Q: The target is a DUF5655 domain-containing protein from Acidobacteriota: MKRARPKLHKISEEMKAWSVALADEVASWPQVKFRPMFGFLGAYRANKIFAALPRTRTMDPPNSVAFKLPMENKRLRAKAQSDKRIHFADMARASWLTFVMHSDADVNPALEWLGRAYEAAASQKKK

The starting binder is a nanobody: EVKLVESGGGLVQPGGSLRLSCAASGSTFDFVEMGWYRQTPGKQRDLVADIELGGGTNYGDSVKGRFTISRDNTKNTVYLQMNSLKPEDTAVYYCYGVASNFKEYWGQGTQVTVSS

In silico complex, binder last:
Amino acid sequence: MKRARPKLHKISEEMKAWSVALADEVASWPQVKFRPMFGFLGAYRANKIFAALPRTRTMDPPNSVAFKLPMENKRLRAKAQSDKRIHFADMARASWLTFVMHSDADVNPALEWLGRAYEAAASQKKK
Amino acid sequence: EVKLVESGGGLVQPGGSLRLSCAASGSTFDFVEMGWYRQTPGKQRDLVADIELGGGTNYGDSVKGRFTISRDNTKNTVYLQMNSLKPEDTAVYYCYGVASNFKEYWGQGTQVTVSS
Repeated sequence: MKRARPKLHKISEEMKAWSVALADEVASWPQVKFRPMFGFLGAYRANKIFAALPRTRTMDPPNSVAFKLPMENKRLRAKAQSDKRIHFADMARASWLTFVMHSDADVNPALEWLGRAYEAAASQKKK
Repeated sequence: EVKLVESGGGLVQPGGSLRLSCAASGSTFDFVEMGWYRQTPGKQRDLVADIELGGGTNYGDSVKGRFTISRDNTKNTVYLQMNSLKPEDTAVYYCYGVASNFKEYWGQGTQVTVSS
């Protein structure tokens, strides 16, 4: 092997079930397409990625989904800072945030965050 | 260990052009997203541009139409072509990348100064 890839842990059956539930709902949103990417399913609105759902591998921490919020939307990012389920790699600089799933009760809150990321993807369509 | 290495910064006159490059060394990752932020003293970092693996781009409002981001996925390298530079474009420009494990990496920054 010429290059080693970072080790990504195998997705748990529980996280897989959550990813399926999230993807099933998100698939109904206008202009959404999914594309596989590495061990994840990338969610796109009109060719702009807004989320990544674990498909065969986990994120760090495990049982997380990732979603993209614009850094310039200070109100929305402050709301994310107040949600204990959301983790930033670097809170001041990251455009991608992770939501950590702990139980089935987290599916609806995760969908709310994915929806905010989906709507933020539309606000960049000025061309 | 992954390192992002920026190049191409410097001093340029208003109306001029610069091309920034940022290459990932360590070469163990595919990046799902790469891009550039800039920062002036006392202010937050502002998005300049980003480009994701599928080719989708975003630009900050103040640079749309003047700056172009592109990437070479075979080299894990991102480029920023900056045309029609203005004094307000003066900043430290930081490269960043989001790796396939969703870890974010940042370069050390390169100074761009637009002044006569």

Where do they meet?

A: The target presents aromatic side chains, including Phe38, Phe40 and Trp96, alongside basic ones such as Arg5 and Lys68. All structures and binding effects here are computed, not measured. Numbering is sequential along each chain, with no antibody scheme. Replaced residues belong to the binder, and the partners they touch belong to the target.

Q: In CDR3, Asn101 grazes Pro6, Leu8 and Asp60, while Glu104 packs against Ala94. What does N101D/E104F do?

A: It is predicted to be neutral, so the starting design remains the current lead. Phe104 adds packing against Asp90 and Trp96, and Asp101 makes only light contacts. Covering more surface brings no evident gain here.

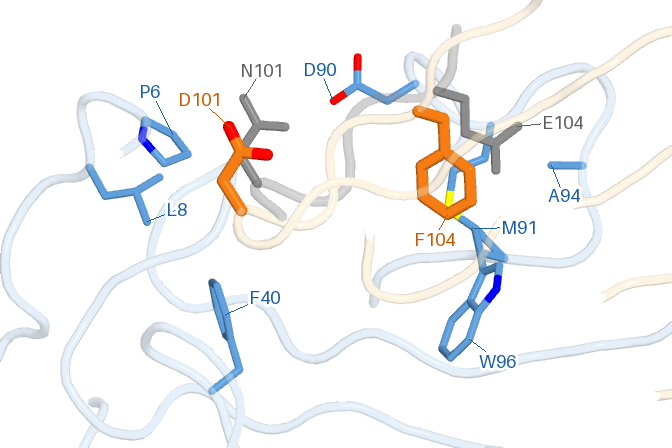
N101D/E104F near target Leu8, Ala94 and Trp96, with old side chains gray, new ones orange and target residues blue. Dashes in these pictures mark polar contacts in a single prediction; a bond that most other predictions lack is treated as absent in the text.

Q: Ser27 in CDR1 has no lasting partner, and Asn58 in CDR2 brushes Lys48, Lys68 and Gln124. How does S27Q/N58T fare?

A: The modelled interface is about as good as before, and neither replacement is kept. Gln27 just reaches Ala4 and Thr58 grazes Lys48, probably too lightly to matter.

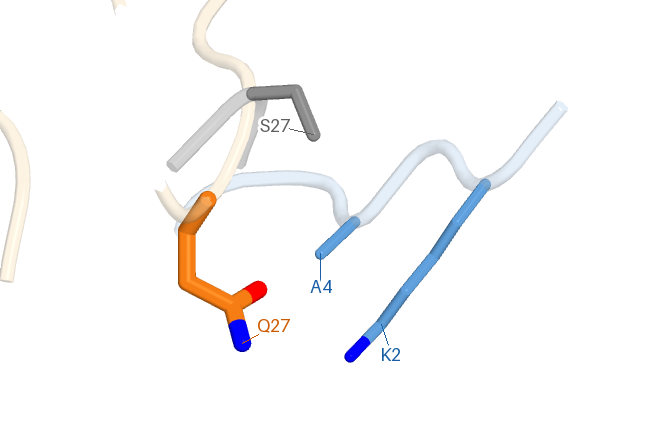
S27Q near target Lys2 and Ala4, with the old binder superimposed on the new pose.

Q: What about S27D/L53Y, changing that same serine and a CDR2 leucine resting on Phe38?

A: This variant outperforms in silico and becomes the current lead. Tyr53 stays on Phe38, Asp27 skims Ala4 and Pro6, and binder Asn101 gains a backbone hydrogen bond with target Asp60. Aromatic packing may help, as may an acid near the target's basic N-terminus, but their effects cannot be separated.

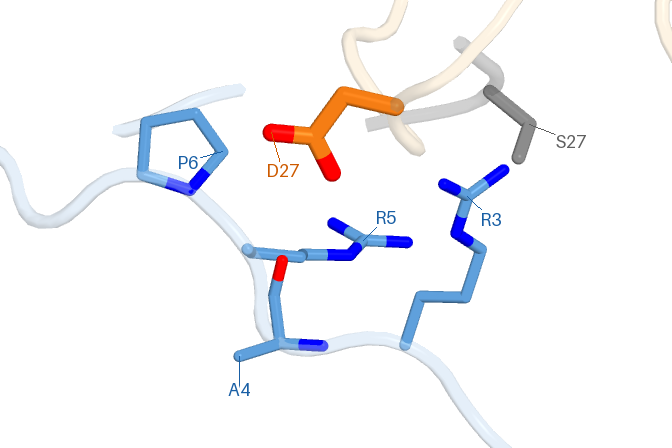
S27D beside target Arg3, Ala4, Arg5 and Pro6.

Q: Tyr53 now lies against Phe38, and Asn58 brushes Lys48 and Lys68. What follows from Y53F/N58I?

A: The modelled interface deteriorates, so the current lead stands. Phe53 still meets Phe38 and Ile58 grazes Lys48, but the pose shifts and the binder loses packing against target Arg3, Met71 and Arg93. Removing polar groups from likely exposed positions could be the cost.

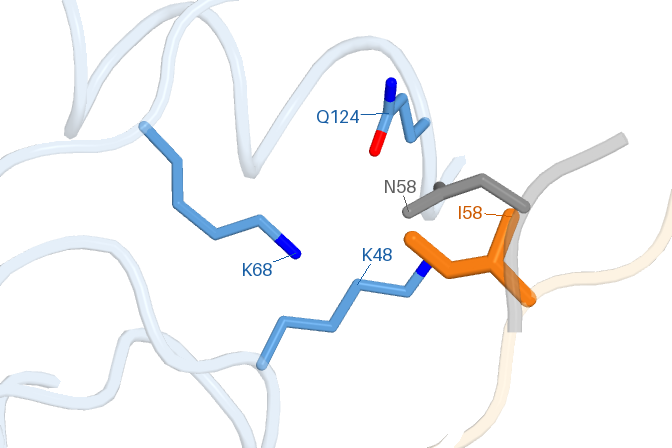
N58I near target Lys48, Lys68 and Gln124.

Q: Asp27 lightly touches Ala4 and Pro6, and Val98 in CDR3 packs against Trp96. And D27V/V98D?

A: It underperforms badly in silico and is dropped. No reliable pose emerges, so new contacts cannot be described. Forcing a charge against the tryptophan is a plausible cause, since a carboxylate is costly to strip of water.

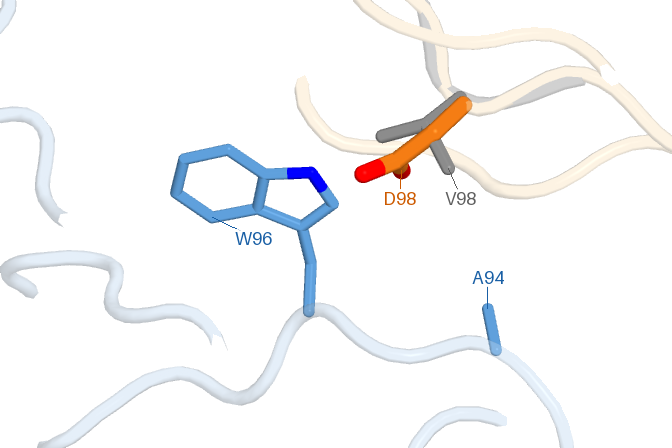
V98D near target Ala94 and Trp96, with the variant superimposed on the earlier pose.

Q: Asp50 in CDR2 forms a salt bridge with Lys68, while Asn101 packs against Leu8 and bonds to the backbone of Asp60. How does D50Y/N101Y compare?

A: The prediction is neutral, leaving the current lead in place. Tyr50 trades the salt bridge for packing against Met71 and Ser95, which may compensate. Tyr101 keeps both contacts, consistent with a hydrogen bond that uses only the backbone.

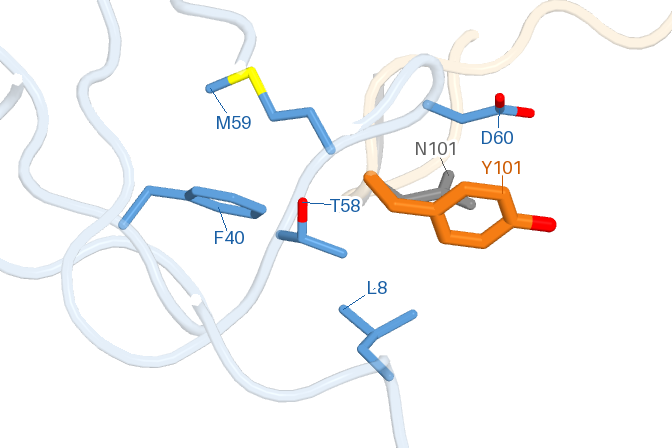
N101Y near target Leu8, Met59 and Asp60.

Q: Glu33 in CDR1 pairs with Lys68 and hydrogen-bonds to Trp96, and Asp27 skims Ala4 and Pro6. What happens with D27S/E33V?

A: The pair is predicted to be strongly deleterious and is discarded. It yields no trustworthy pose. The starting design docks with Ser27, so suspicion falls on Val33, which can supply neither polar interaction.

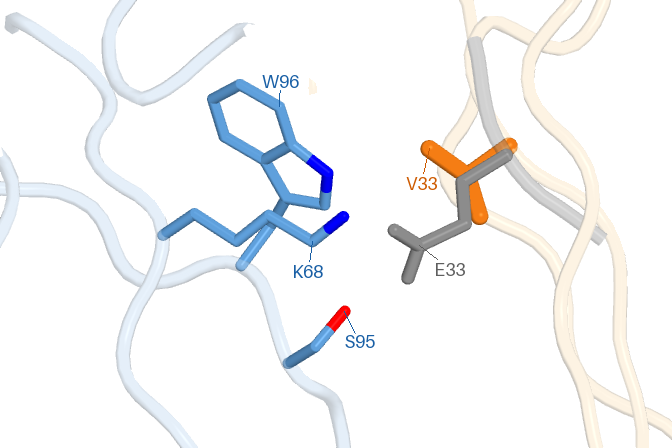
E33V near target Lys68, Ser95 and Trp96.

Q: Asp30 in CDR1 bridges to Arg5 and packs against Phe38, and Asn101 contacts Leu8 and Asp60. What is the effect of D30E/N101P?

A: The modelled interface neither improves nor deteriorates appreciably, so the current lead stays. The pose shifts, with Glu30 keeping Phe38 but losing Arg5. Pro101, which has no backbone NH, keeps Leu8 but loses the bond to Asp60. Neither lost interaction seems essential.

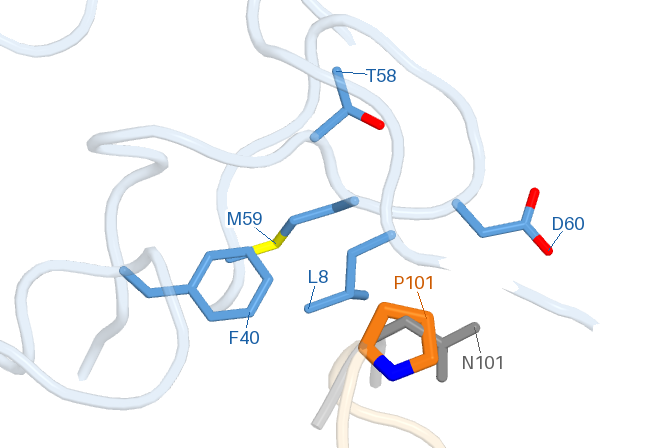
N101P near target Leu8, Met59 and Asp60.

Q: With Asp27 near Ala4 and Pro6, and Tyr53 on Phe38, what does D27V/Y53M give?

A: It underperforms in silico and is set aside. Val27 grazes Ala4, and Met53 reaches both Met37 and Phe38, so the contacts do not explain the decline. Since Val27 allows a pose here, Asp98 looks the likelier culprit in D27V/V98D.

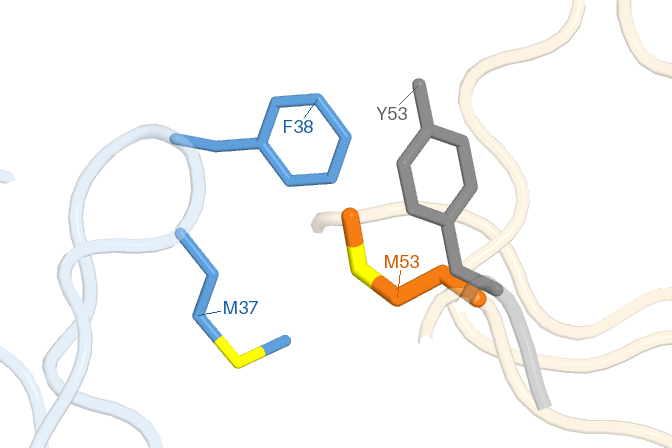
Y53M beside target Met37 and Phe38.

Q: In CDR3, Ser100 touches Phe38, and Phe102 sits among Phe40, Ala52, Met59, Ala66 and Trp96. How about S100T/F102S?

A: The modelled interface deteriorates sharply, and the variant is rejected. The binder has no dependable pose. A small, polar serine would leave the hydrophobic pocket around Phe102 unfilled, although Thr100 may contribute too.

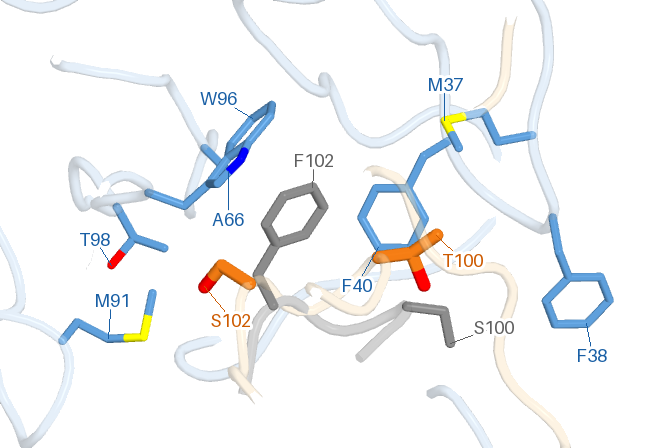
S100T/F102S near target Phe38, Phe40, Ala66 and Trp96.

Q: Asp30 and Ser100 both touch Phe38, and Asp30 also pairs with Arg5. What if they exchange side chains, in D30S/S100D?

A: The exchange is predicted to be beneficial and gives the new current lead. Both still touch Phe38, and Asp100 takes over the salt bridge with Arg5. CDR3 may simply be a better place from which to present that charge.

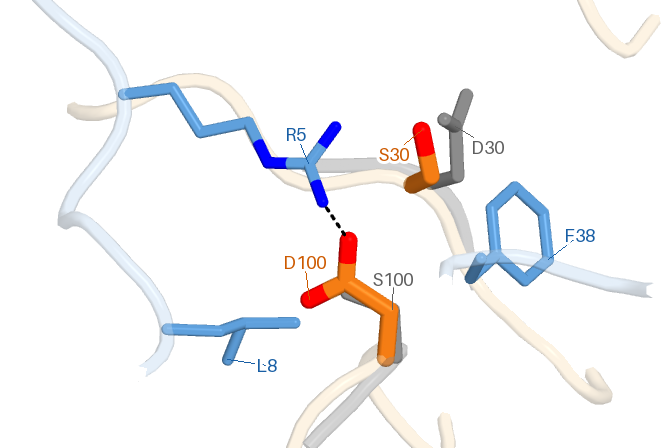
D30S/S100D near target Arg5, Leu8 and Phe38.

Q: Glu52 in CDR2 hydrogen-bonds to Tyr44 and packs against it and Ile49, while Glu104 lies against Ala89 and Ala94. What comes of E52D/E104P?

A: The modelled interface improves greatly, and both replacements enter the current lead. Asp52 leaves Tyr44 and hydrogen-bonds to the backbone of Ile49, while Pro104 rests on Ala94. Binder Val32 gains packing against target Trp96, and binder Tyr96 against target Met71. The shorter acid may allow closer seating and proline may stiffen CDR3, but neither is tested alone.

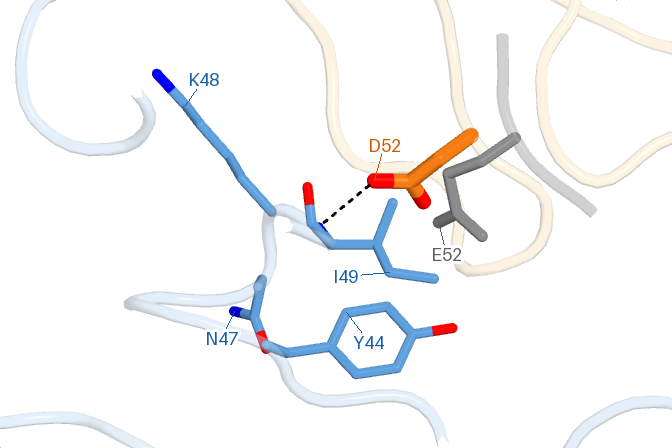
E52D near target Tyr44, Lys48 and Ile49.

Q: Ser30 touches Phe38. Glu33 packs against Lys68, forms a salt bridge with it and now hydrogen-bonds to Ser95. What does S30A/E33Q do?

A: It underperforms by a wide margin in silico and is not kept. Ala30 retains Phe38. Gln33 still packs against and hydrogen-bonds to Lys68, but the salt bridge and the Ser95 bond disappear. Together with the valine result, this suggests that the charge at position 33 matters.

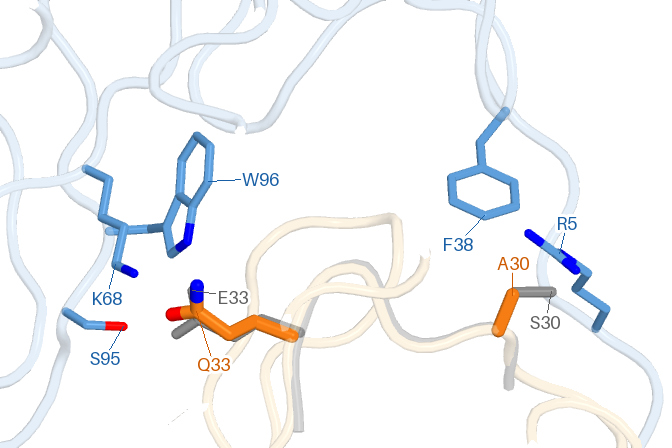
S30A/E33Q near target Phe38, Lys68 and Ser95.

Q: Tyr53 rests on Phe38. The binder's Tyr96, in CDR3, packs against Met71 and Ser95 and hydrogen-bonds to Ser95, including its backbone. And Y53E/Y96H?

A: A strongly deleterious effect is predicted, so both tyrosines stay. Glu53 finds no steady partner, and His96 only grazes Arg93. Glutamate probably suits the Phe38 ring poorly, and histidine may be too short to reach where the tyrosine hydroxyl does.

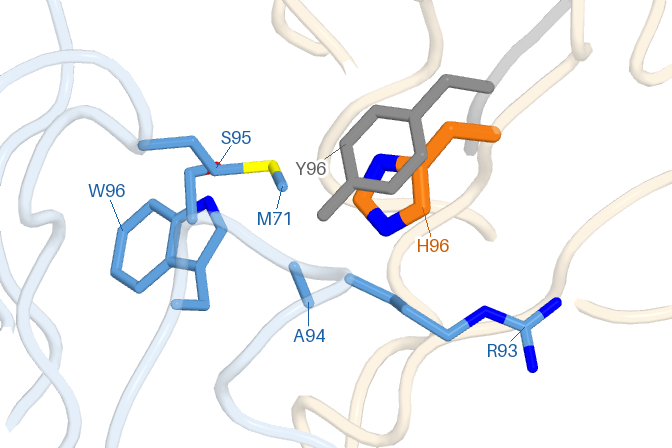
Y96H near target Met71, Arg93 and Ser95.

Q: Asp50 pairs with Lys68, while Asp100 touches Phe38 and now pairs with Arg57. How does D50H/D100N fare?

A: The modelled interface deteriorates markedly, and the current lead holds. His50 makes no lasting contact and Asn100 keeps only Phe38, so both salt bridges vanish. The earlier Tyr50 also gives up Lys68 but adds packing, whereas histidine offers nothing in return. Either replacement could drive the loss.

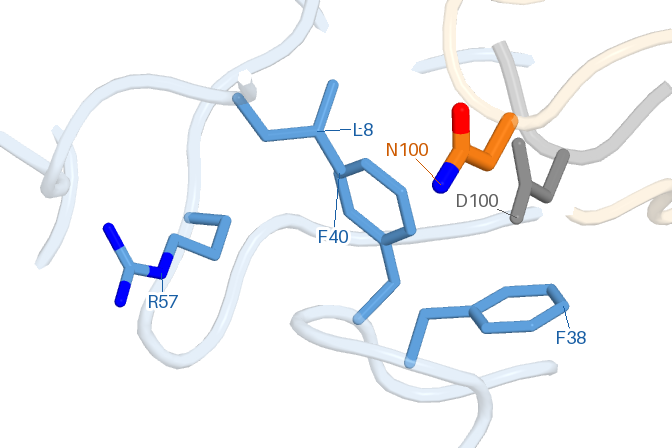
D100N near target Phe38, Phe40 and Arg57.

Q: Glu33 engages Lys68 and Ser95, and Asp52 packs against Ile49 and bonds to its backbone. What about E33V/D52T?

A: In silico it underperforms severely and is dropped. As with the earlier Val33 variant, no credible pose is found. Losing Glu33 could be enough, so this says little about Thr52.

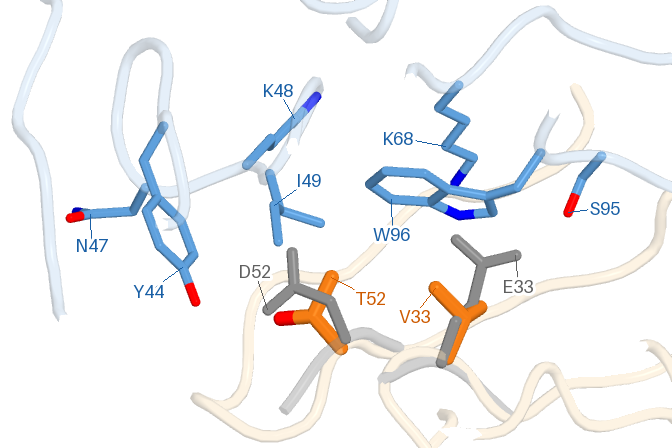
E33V/D52T near target Ile49, Lys68 and Ser95, with the variant superimposed on the earlier pose.

Q: In CDR2, Asn58 brushes Lys48, Lys68 and Gln124, and Tyr59 just reaches Gln124. What is the result of N58Y/Y59G?

A: It is predicted to be highly deleterious and is not adopted. Tyr58 packs against Lys48 and Gln124 and bonds to the latter's backbone, while Gly59 has no steady partner. The pose shifts, breaking the hydrogen bonds from binder Glu33 to target Ser95 and from binder Asp52 to target Ile49. The bulky ring may displace the binder, or glycine may loosen its strand.

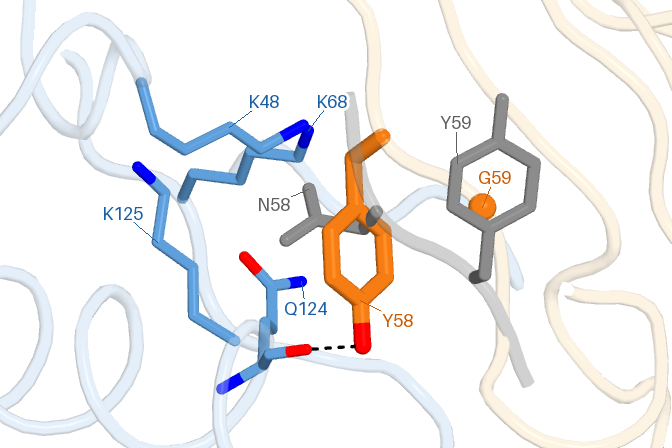
N58Y/Y59G near target Lys48, Lys68 and Gln124.

Q: Which design is best overall?

A: The one carrying S27D/D30S/E52D/L53Y/S100D/E104P, which far outperforms the start in silico and has a confidently modelled interface. Its sequence is: EVKLVESGGGLVQPGGSLRLSCAASGDTFSFVEMGWYRQTPGKQRDLVADIDYGGGTNYGDSVKGRFTISRDNTKNTVYLQMNSLKPEDTAVYYCYGVADNFKPYWGQGTQVTVSS

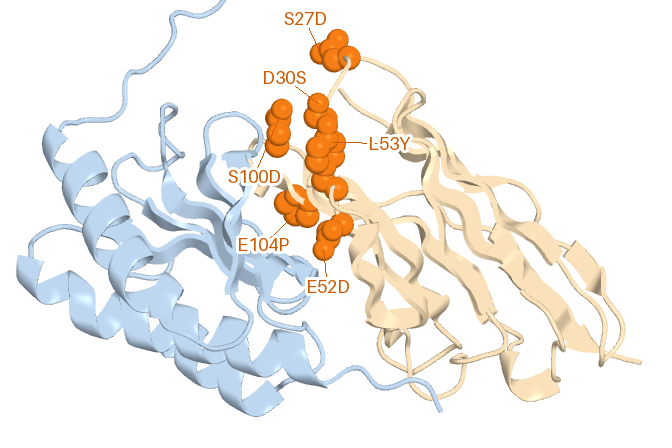
The whole final complex, with the target pale blue, the binder pale orange and side chains that differ from the start as orange spheres.

Q: What does this target want from a binder?

A: The predictions favor a hydrophobic core bordered by well-placed acids, though paired replacements leave individual contributions uncertain. In the core, binder Phe102 fills the pocket lined by target Phe40, Met59 and Trp96, and binder Val32 and Val98 also cover that tryptophan. Tyrosines suit binder position 53, against target Phe38, and position 96, against target Met71 and Ser95.

Among the binder's acids, the predictions favor Glu33 facing target Lys68, Asp100 near the target's arginines, and a short Asp52 at the backbone of target Ile49, accompanied by Pro104. Binder position 101 tolerates varied side chains, and position 50 accepts aspartate or tyrosine.

They argue against neutralizing binder Glu33, shrinking Phe102 or Tyr96, putting acids at binder positions 53 or 98, and adding peripheral contacts at the expense of the central hydrogen bonds.